# Shaping a minibinder against a lipoate–protein ligase

The target is a lipoate–protein ligase, or possibly one domain of it, from the TACK group of archaea. Its site is an exposed β-strand edge with neighbouring loops, offering backbone hydrogen bonds, aromatic rings and charged side chains.

Target sequence: MSKTGFSIHKARKGLIKCRVEYDPSRKIILKVDITGDFFLYPEDSLSVLMDRLKGVSIDRNEIAKVIRDVFNEYKVSHPGIEIDDFVKVIYESTLGEVDA

Starting minibinder, 91 residues: GTQTVFFRFRKADGRRGLAVIDLPEEDADFDEADSEEAAEELALSLADRLLFGPDAASEFPSARDYRVSAEALERAMRRLFPGLELEVEVQ

Structure prediction before any mutation:
């Protein structure tokens, strides 16, 4: 029932790789795994984000809102990458399975 | 494949951060001596991004361009940044 998608996105000073497990019939995110080459402050910012994305509707604006809310709440510093870089890579990972 | 190294770090001024670094998986042709030299170069490039922030049009090569083991990178980071408390996780 669930599907998995992958995307890679090159930001100005970083690389974001994303694996999303999602439910295509309910159009919701089940799990997000984010790796790559990047920096975030404070150190728990990434784990908070991945946890908060569980259950979120697969809608670019809804995903963006969650990311902005987390980054504002935790005063996340993200040198060299933008919030939209995360939005893009996460949303694109929900658009279907990607060939290996 | 790749392996991801997560550095949770605390700077001397108390700020805490996360560096996420993808490295290529080690293979049979992996040269440990070259890895130590490349790890120093990679660690120095991470300090630049850590210290000087996001402003610039230019790009750094990704960590995947370096044939560096997670262990070599950890050693280089600890040697070059002795005032930095590090916790390391490899996935």
């Amino acid at each position: 029932m669930s599907k998995t998608g992958f995307s890679i996105h090159k930001a100005r000073k970083g690389l974001i790789k994303c694996r999303v497990e999602y439910d295509p019939s309910r159009k919701i995110i089940l799990k997000v795994d984010i790796t790559g080459d990047f920096f975030l402050y404070p150190e728990d910012s990434l784990s908070v984000l991945m946890d908060r994305l569980k259950g979120v509707s697969i809608d670019r604006n809804e995903i963006a809102k969650v990311i902005r809310d987390v980054f504002n709440e935790y005063k996340v510093s993200h040198p060299g990458i933008e919030i939209d870089d995360f939005v893009k890579v996460i949303y694109e990972s929900t658009l279907g399975e990607v060939d290996a | 494949g790749t392996q991801t190294v997560f550095f949770r770090f605390r700077k001397a001024d108390g700020r805490r951060g996360l560096a996420v670094i993808d490295l290529p998986e080690e293979d049979a042709d992996f040269d440990e001596a070259d890895s130590e030299e490349a790890a120093e170069e990679l660690a120095l490039s991470l300090a630049d991004r850590l210290l000087f922030g996001p402003d610039a049009a230019s790009e750094f090569p990704s960590a995947r361009d370096y044939r560096v083991s997670a262990e070599a990178l950890e050693r280089a980071m600890r040697r070059l940044f002795p005032g930095l408390e590090l916790e390391v996780e490899v996935q």

All structures and binding outcomes here are computational predictions, computed by a model rather than measured.

At the outset, the binder's second strand pairs with the target backbone from G36 to L40, while its first strand and a helix lie alongside. Each design edits the binder and is compared with the reference, the best design so far. Edits are discarded unless their design becomes the reference.

## The paired strand and its surroundings

Binder L18 makes a backbone hydrogen bond with target L40 and rests against target E43 and L46. Suppose L18N were present. Would the model expect a poorer binder?

Result: Yes, a much poorer one, with no reliable bound position. Asparagine keeps the backbone but probably cannot replace leucine's hydrophobic contact with target L46.

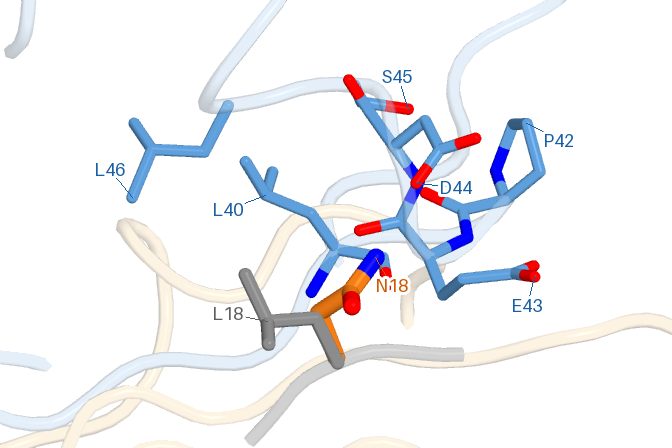
L18N laid onto the earlier design's pose near target L40, E43 and L46, with the old side chain gray, the new one orange and target residues blue. These views use one predicted model apiece and draw its polar contacts as dashes; a bond that most other predictions lack is treated as absent in the text.

Binder G17 only grazes the target stretch from L40 to E43. What happens to predicted binding if we go with G17H?

Result: It gets much weaker, and the model cannot place the binder confidently. Light contact need not mean spare room, and a ring here may crowd the paired backbones.

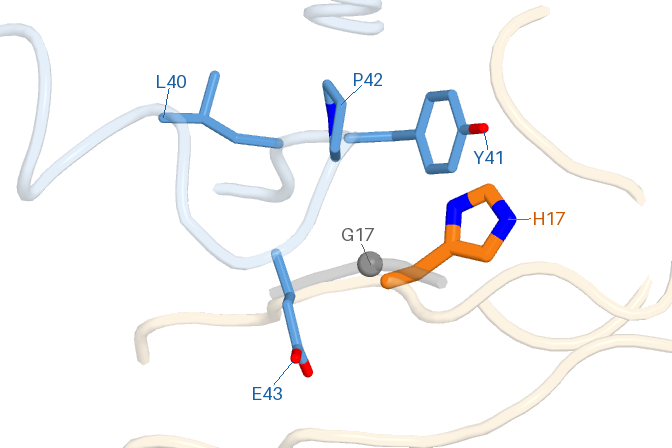
G17H with target L40, Y41, P42 and E43.

Binder R16 lies against target E43 and forms a salt bridge with it. Would R16H hurt the binder's modelled grip?

Result: Yes, severely, leaving no trustworthy pose. Histidine is shorter and mostly uncharged, so it probably cannot lie along the glutamate as arginine does.

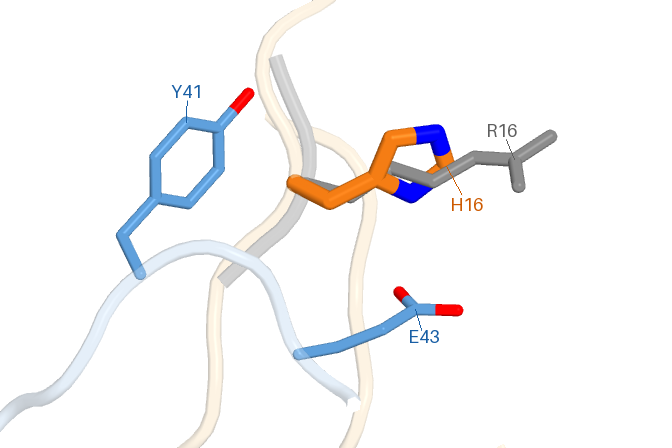
R16H with target Y41 and E43.

Binder I21 hydrogen-bonds to target G36, backbone to backbone. How would you sum up the predicted consequence of I21R?

Result: Greatly reduced binding, with the pose left uncertain. Arginine can offer the same backbone bond, so the cause may be losing a hydrophobic, β-branched side chain that steadies the strand.

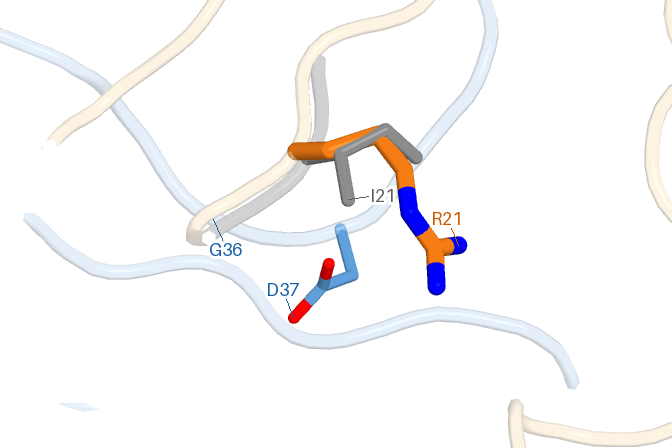
I21R with target G36 and D37.

Binder F6 brushes target I34, T35 and L46, binder A63 brushes target D37, and binder E59 has no lasting contact. Suppose F6I, E59P and A63P were present together. Would the model expect a poorer binder?

Result: Yes, far poorer, with no convincing complex. Such faint contacts explain little. The prolines may distort the binder's loop, or losing the ring may loosen its fold.

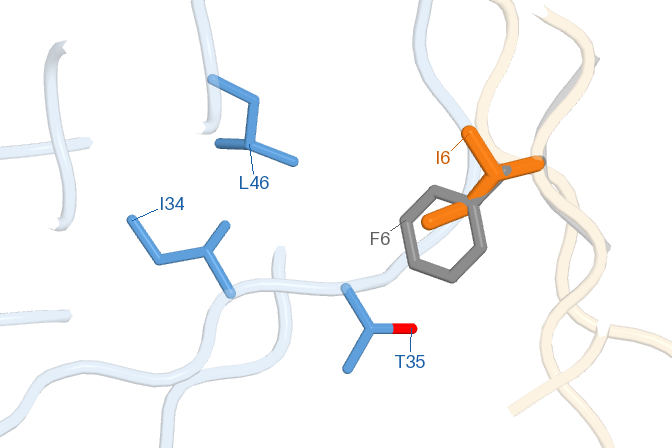
F6I with target I34, T35 and L46.

Return to binder R16 and its salt bridge with target E43. What happens to predicted binding with R16I?

Result: It falls sharply, and no dependable pose emerges. Isoleucine suits strands but, like histidine, lacks arginine's reach and charge, which suggests that a strand-friendly residue is not enough.

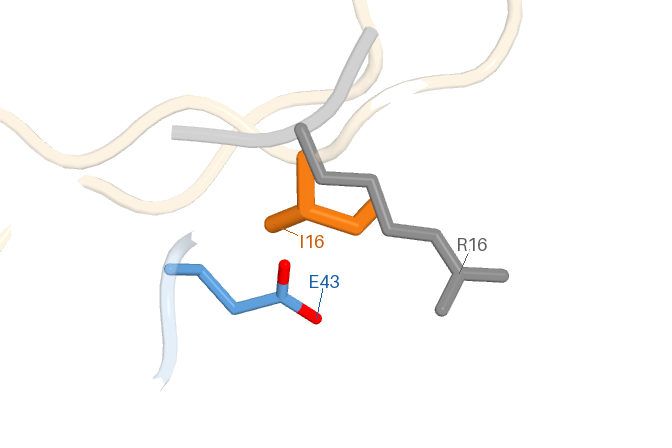
R16I laid onto the earlier design's pose beside target E43.

## The loop and the strand beside target F39 to E43

Binder F60, in the loop after the helix, just skims target K13. Would F60D hurt the modelled grip?

Result: No, it is predicted to improve it, and this design becomes the reference. D60 forms a salt bridge with target K10, sits against target K13 and G14, and hydrogen-bonds to the G14 backbone. An acid plausibly suits this lysine-rich patch.

Other contacts shift too. Binder R49 gains a salt bridge with target D37, binder K11 meets target Y41, and binder R16 trades its salt bridge with target E43 for a backbone hydrogen bond.

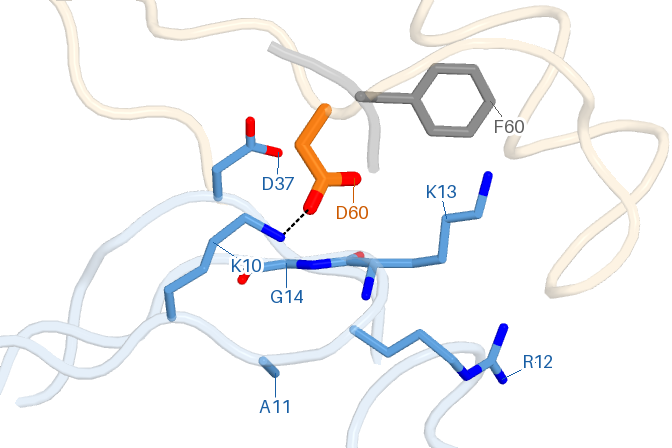
F60D with target K10, K13, G14 and D37.

Binder R16 now holds target E43 through packing and that backbone bond. How would you sum up the predicted consequence of R16H in this setting?

Result: Greatly reduced binding again, with no settled pose. Since this reference lacks the salt bridge, arginine's long, flexible shape probably matters beyond that charge pair.

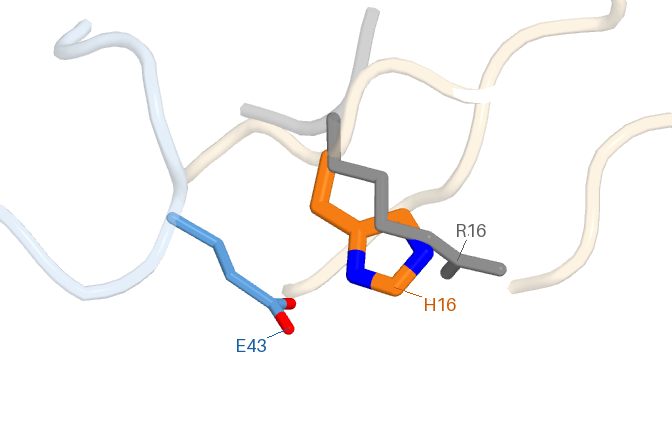
R16H beside target E43.

Binder G17 skirts target L40 to E43. Binder V20 contacts target T35 and F38 and pairs with the F38 backbone, while binder R49 bridges to target D37 and leans on target F39. Suppose G17L, V20S and R49V were present. Would the model expect a poorer binder?

Result: Yes, a far poorer one that it cannot position with confidence. Crowding at 17 would fit the G17H outcome, but lost packing at 20 or lost charge at 49 could also be responsible.

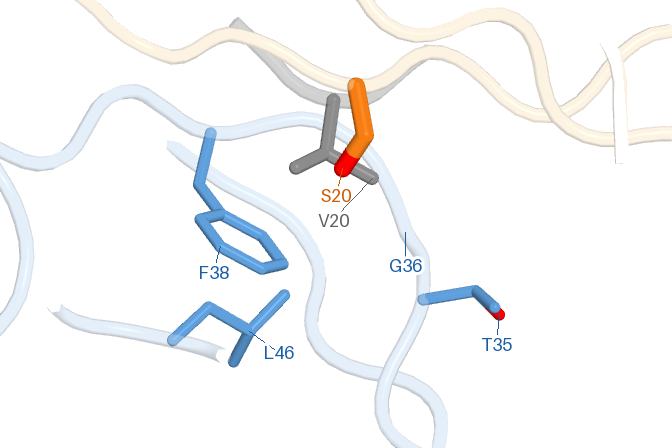
V20S laid onto the earlier design's pose near target T35, G36, F38 and L46.

Binder R15 rests on target Y41, binder R16 on target E43, and binder A19 on target F39. What happens to predicted binding with R15K, R16E and A19G?

Result: It weakens greatly, and the pose becomes unreliable. Glutamate at 16 may repel target E43, and glycine at 19 removes a methyl group from beside target F39. The effects cannot be separated.

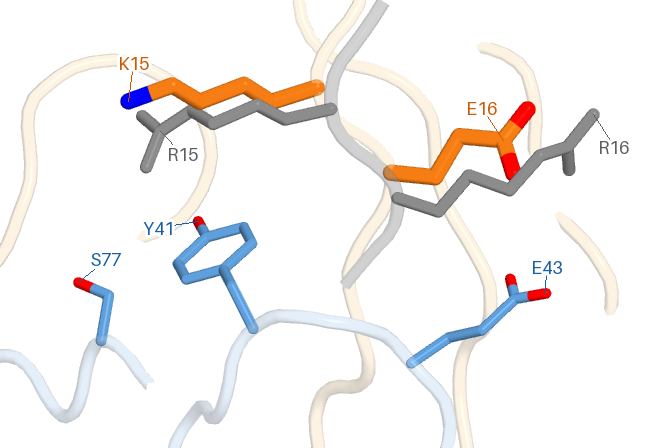
R16E and R15K with target Y41, E43 and S77.

Binder A19 and R49 both touch target F39, R49 also pairs with target D37, and binder V20 lies on target T35 and F38. Would A19D, V20A and R49M hurt the modelled grip?

Result: Yes, badly, with no credible pose remaining. Together they put an acid against an aromatic ring, shrink a hydrophobic contact and remove a salt bridge, any of which could be costly.

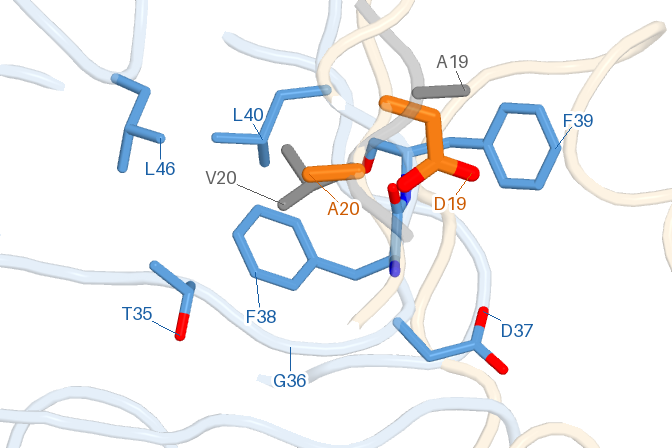
V20A and A19D laid onto the earlier design's pose near target T35, F38 and F39.

## The helix and the loop that follows it

Binder L46, on the helix, sits against target F39. How would you sum up the predicted consequence of L46F?

Result: Enhanced binding in the model, so this becomes the reference, with D60 retained. F46 touches the same target residue, and the contacts alone do not explain the gain. A broader aromatic surface may fit the target's ring more snugly.

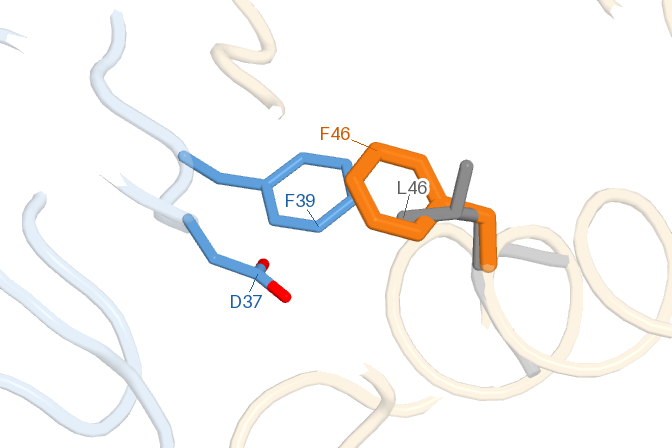
L46F with target D37 and F39.

Binder S58 grazes target K13, and binder A63 has no lasting contact. Binder D60 bridges to target K10 but now also sits near the like charge of target D37. Suppose S58L, D60F and A63S were present. Would the model expect a poorer binder?

Result: No, it predicts a much better one, and this becomes the reference. S63 lies against target D37 and hydrogen-bonds to it through its own backbone. L58 still only grazes target K13, and the restored F60 makes no steady contact. Binder V20 gains a backbone bond with target D37, binder I21 swaps its bond with target G36 for packing on D37, and binder T2 bonds to target K17.

Relieving repulsion and settling the binder around target D37 may outweigh the lost salt bridge, though no single edit can take the credit. Aspartate helped on its own earlier, so its value may depend on its neighbours.

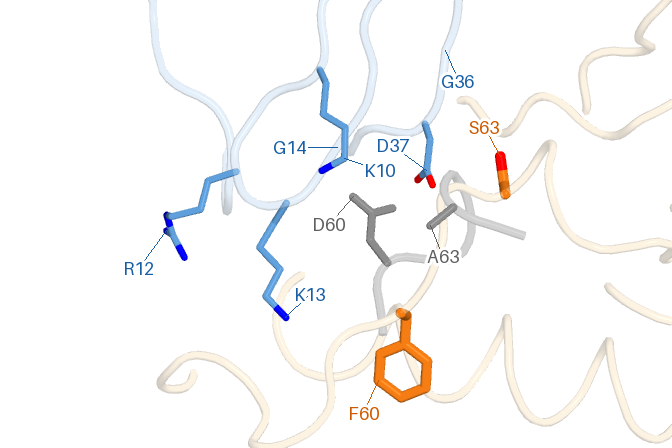
D60F and A63S with target K10, K13 and D37.

## Around target K17, D37 and F39

Binder I21 now lies against target D37. What happens to predicted binding with I21Q?

Result: It gets much weaker. Q21 returns to the backbone bond with target G36, while binder V20 loses its bond to target D37, binder T2 to target K17, and binder D22 to target T35. Taken with I21R, this suggests that long polar side chains support the strand less well than isoleucine.

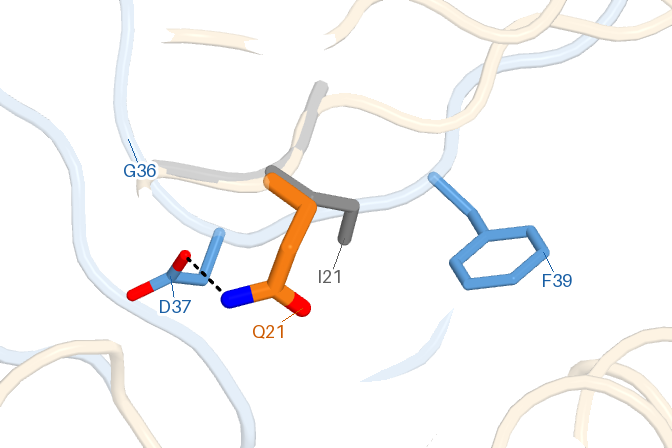
I21Q with target G36, D37 and F39.

Binder R8 hydrogen-bonds to the backbone of target E43, and binder A19 and F46 both meet target F39. Would R8K, A19V and F46N hurt the modelled grip?

Result: Yes, heavily, and the model finds no secure pose. Asparagine removes the aromatic surface at 46, valine may crowd target F39, and lysine may miss arginine's bond. Their shares are unknown.

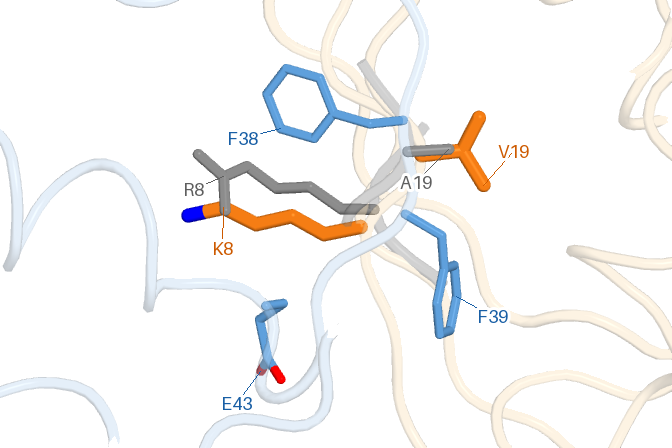
A19V and R8K with target F38, F39 and E43.

Binder T2 hydrogen-bonds to target K17, and binder R8 to target E43. Binder D22 forms a salt bridge with target K17 and hydrogen bonds with target T35 and G36. How would you sum up the predicted consequence of T2E, R8S and D22T?

Result: Reduced binding in the model. E2 takes over the salt bridge with target K17, but S8 has no steady contact, and T22 keeps only the bonds to target G36. Binder I21 also leaves target D37. The relocated charge pair apparently does not cover these combined losses.

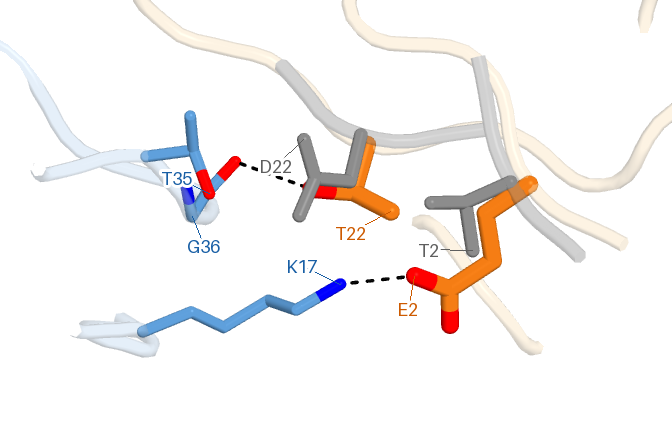
D22T and T2E with target K17, T35 and G36.

Binder A19 and F46 flank target F39, and binder D22 engages target K17, T35 and G36. Suppose A19L, D22T and F46M were present. Would the model expect a poorer binder?

Result: Yes, much poorer. L19 and M46 still touch target F39, and T22 bonds to target G36 and D37. However, the salt bridge with target K17 is gone, and binder V20 and I21 lose their hold on target D37. Touching the same ring probably does not mean fitting it equally well, though these edits cannot be judged singly.

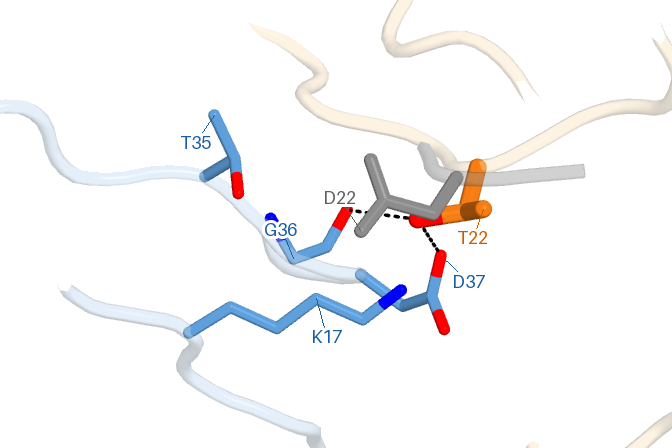
D22T with target K17, T35, G36 and D37.

Binder L50 is another helix residue against target F39. What happens to predicted binding with L50T?

Result: It drops steeply, and the pose shifts. T50 makes no lasting target contact, and binder V20 and I21 again let go of target D37. Threonine is shorter, more polar and less suited to helices, so it probably cannot cover the ring as leucine does.

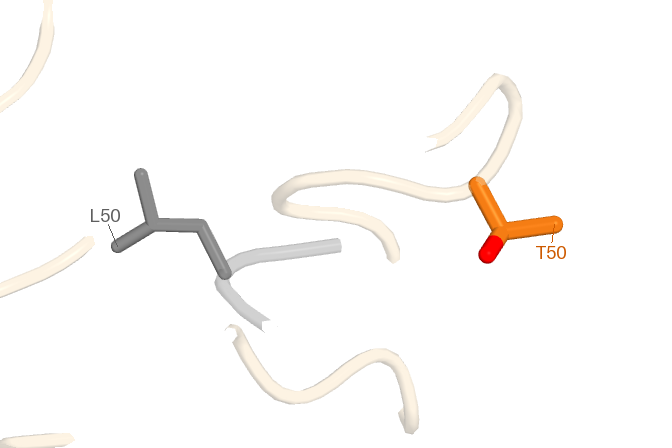
L50T with the old binder laid onto the new pose, and no target residue near enough to be drawn.

Binder A19 touches target F39, while binder D48 and D55 form salt bridges with target K13 and R12 respectively. Would A19V, D48W and D55Q hurt the modelled grip?

Result: Yes, greatly, leaving no believable pose. Stripping acids from beside the target's basic loop is a plausible cause, but so is added bulk at 19.

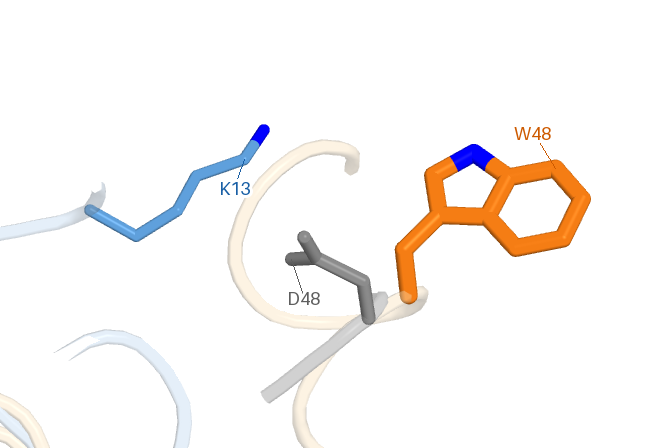
D48W laid onto the earlier design's pose beside target K13.

## What the target asks of a binder

The best design overall is the one produced by S58L, D60F and A63S. It differs from the start by L46F, S58L and A63S, since position 60 has returned to phenylalanine. It is predicted to bind far better than the start, with a confidently modelled interface.

Final sequence: GTQTVFFRFRKADGRRGLAVIDLPEEDADFDEADSEEAAEELALSFADRLLFGPDAALEFPSSRDYRVSAEALERAMRRLFPGLELEVEVQ

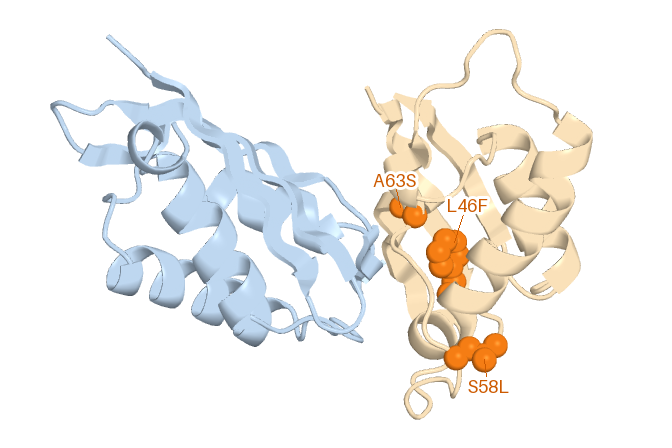
The final complex, with the target pale blue, the binder pale orange and side chains that differ from the start as orange spheres.

The predictions favor a binder strand, positions 16 to 22, that pairs with the target's backbone between G36 and E43. It does best with long, flexible arginine at 16, glycine at 17, and hydrophobic leucine and isoleucine at 18 and 21. Alanine at 19, valine at 20 and aspartate at 22 also look worth keeping, although they were changed only alongside other edits.

Around target F39, the predictions favor a hydrophobic cover, with phenylalanine at binder position 46 and leucine at 50. At the rim, the best design matches charges: binder D22 with target K17, binder R49 with target D37, and binder D48 and D55 with target K13 and R12. Binder S63 adds contact with target D37, as part of a loop change favored as a whole.

The predictions argue against bulk at binder position 17, shorter side chains at 16, and polar replacements at 18, 21 or 50. An added acid needs particular care, because one that reaches target K10 can also end up beside target D37.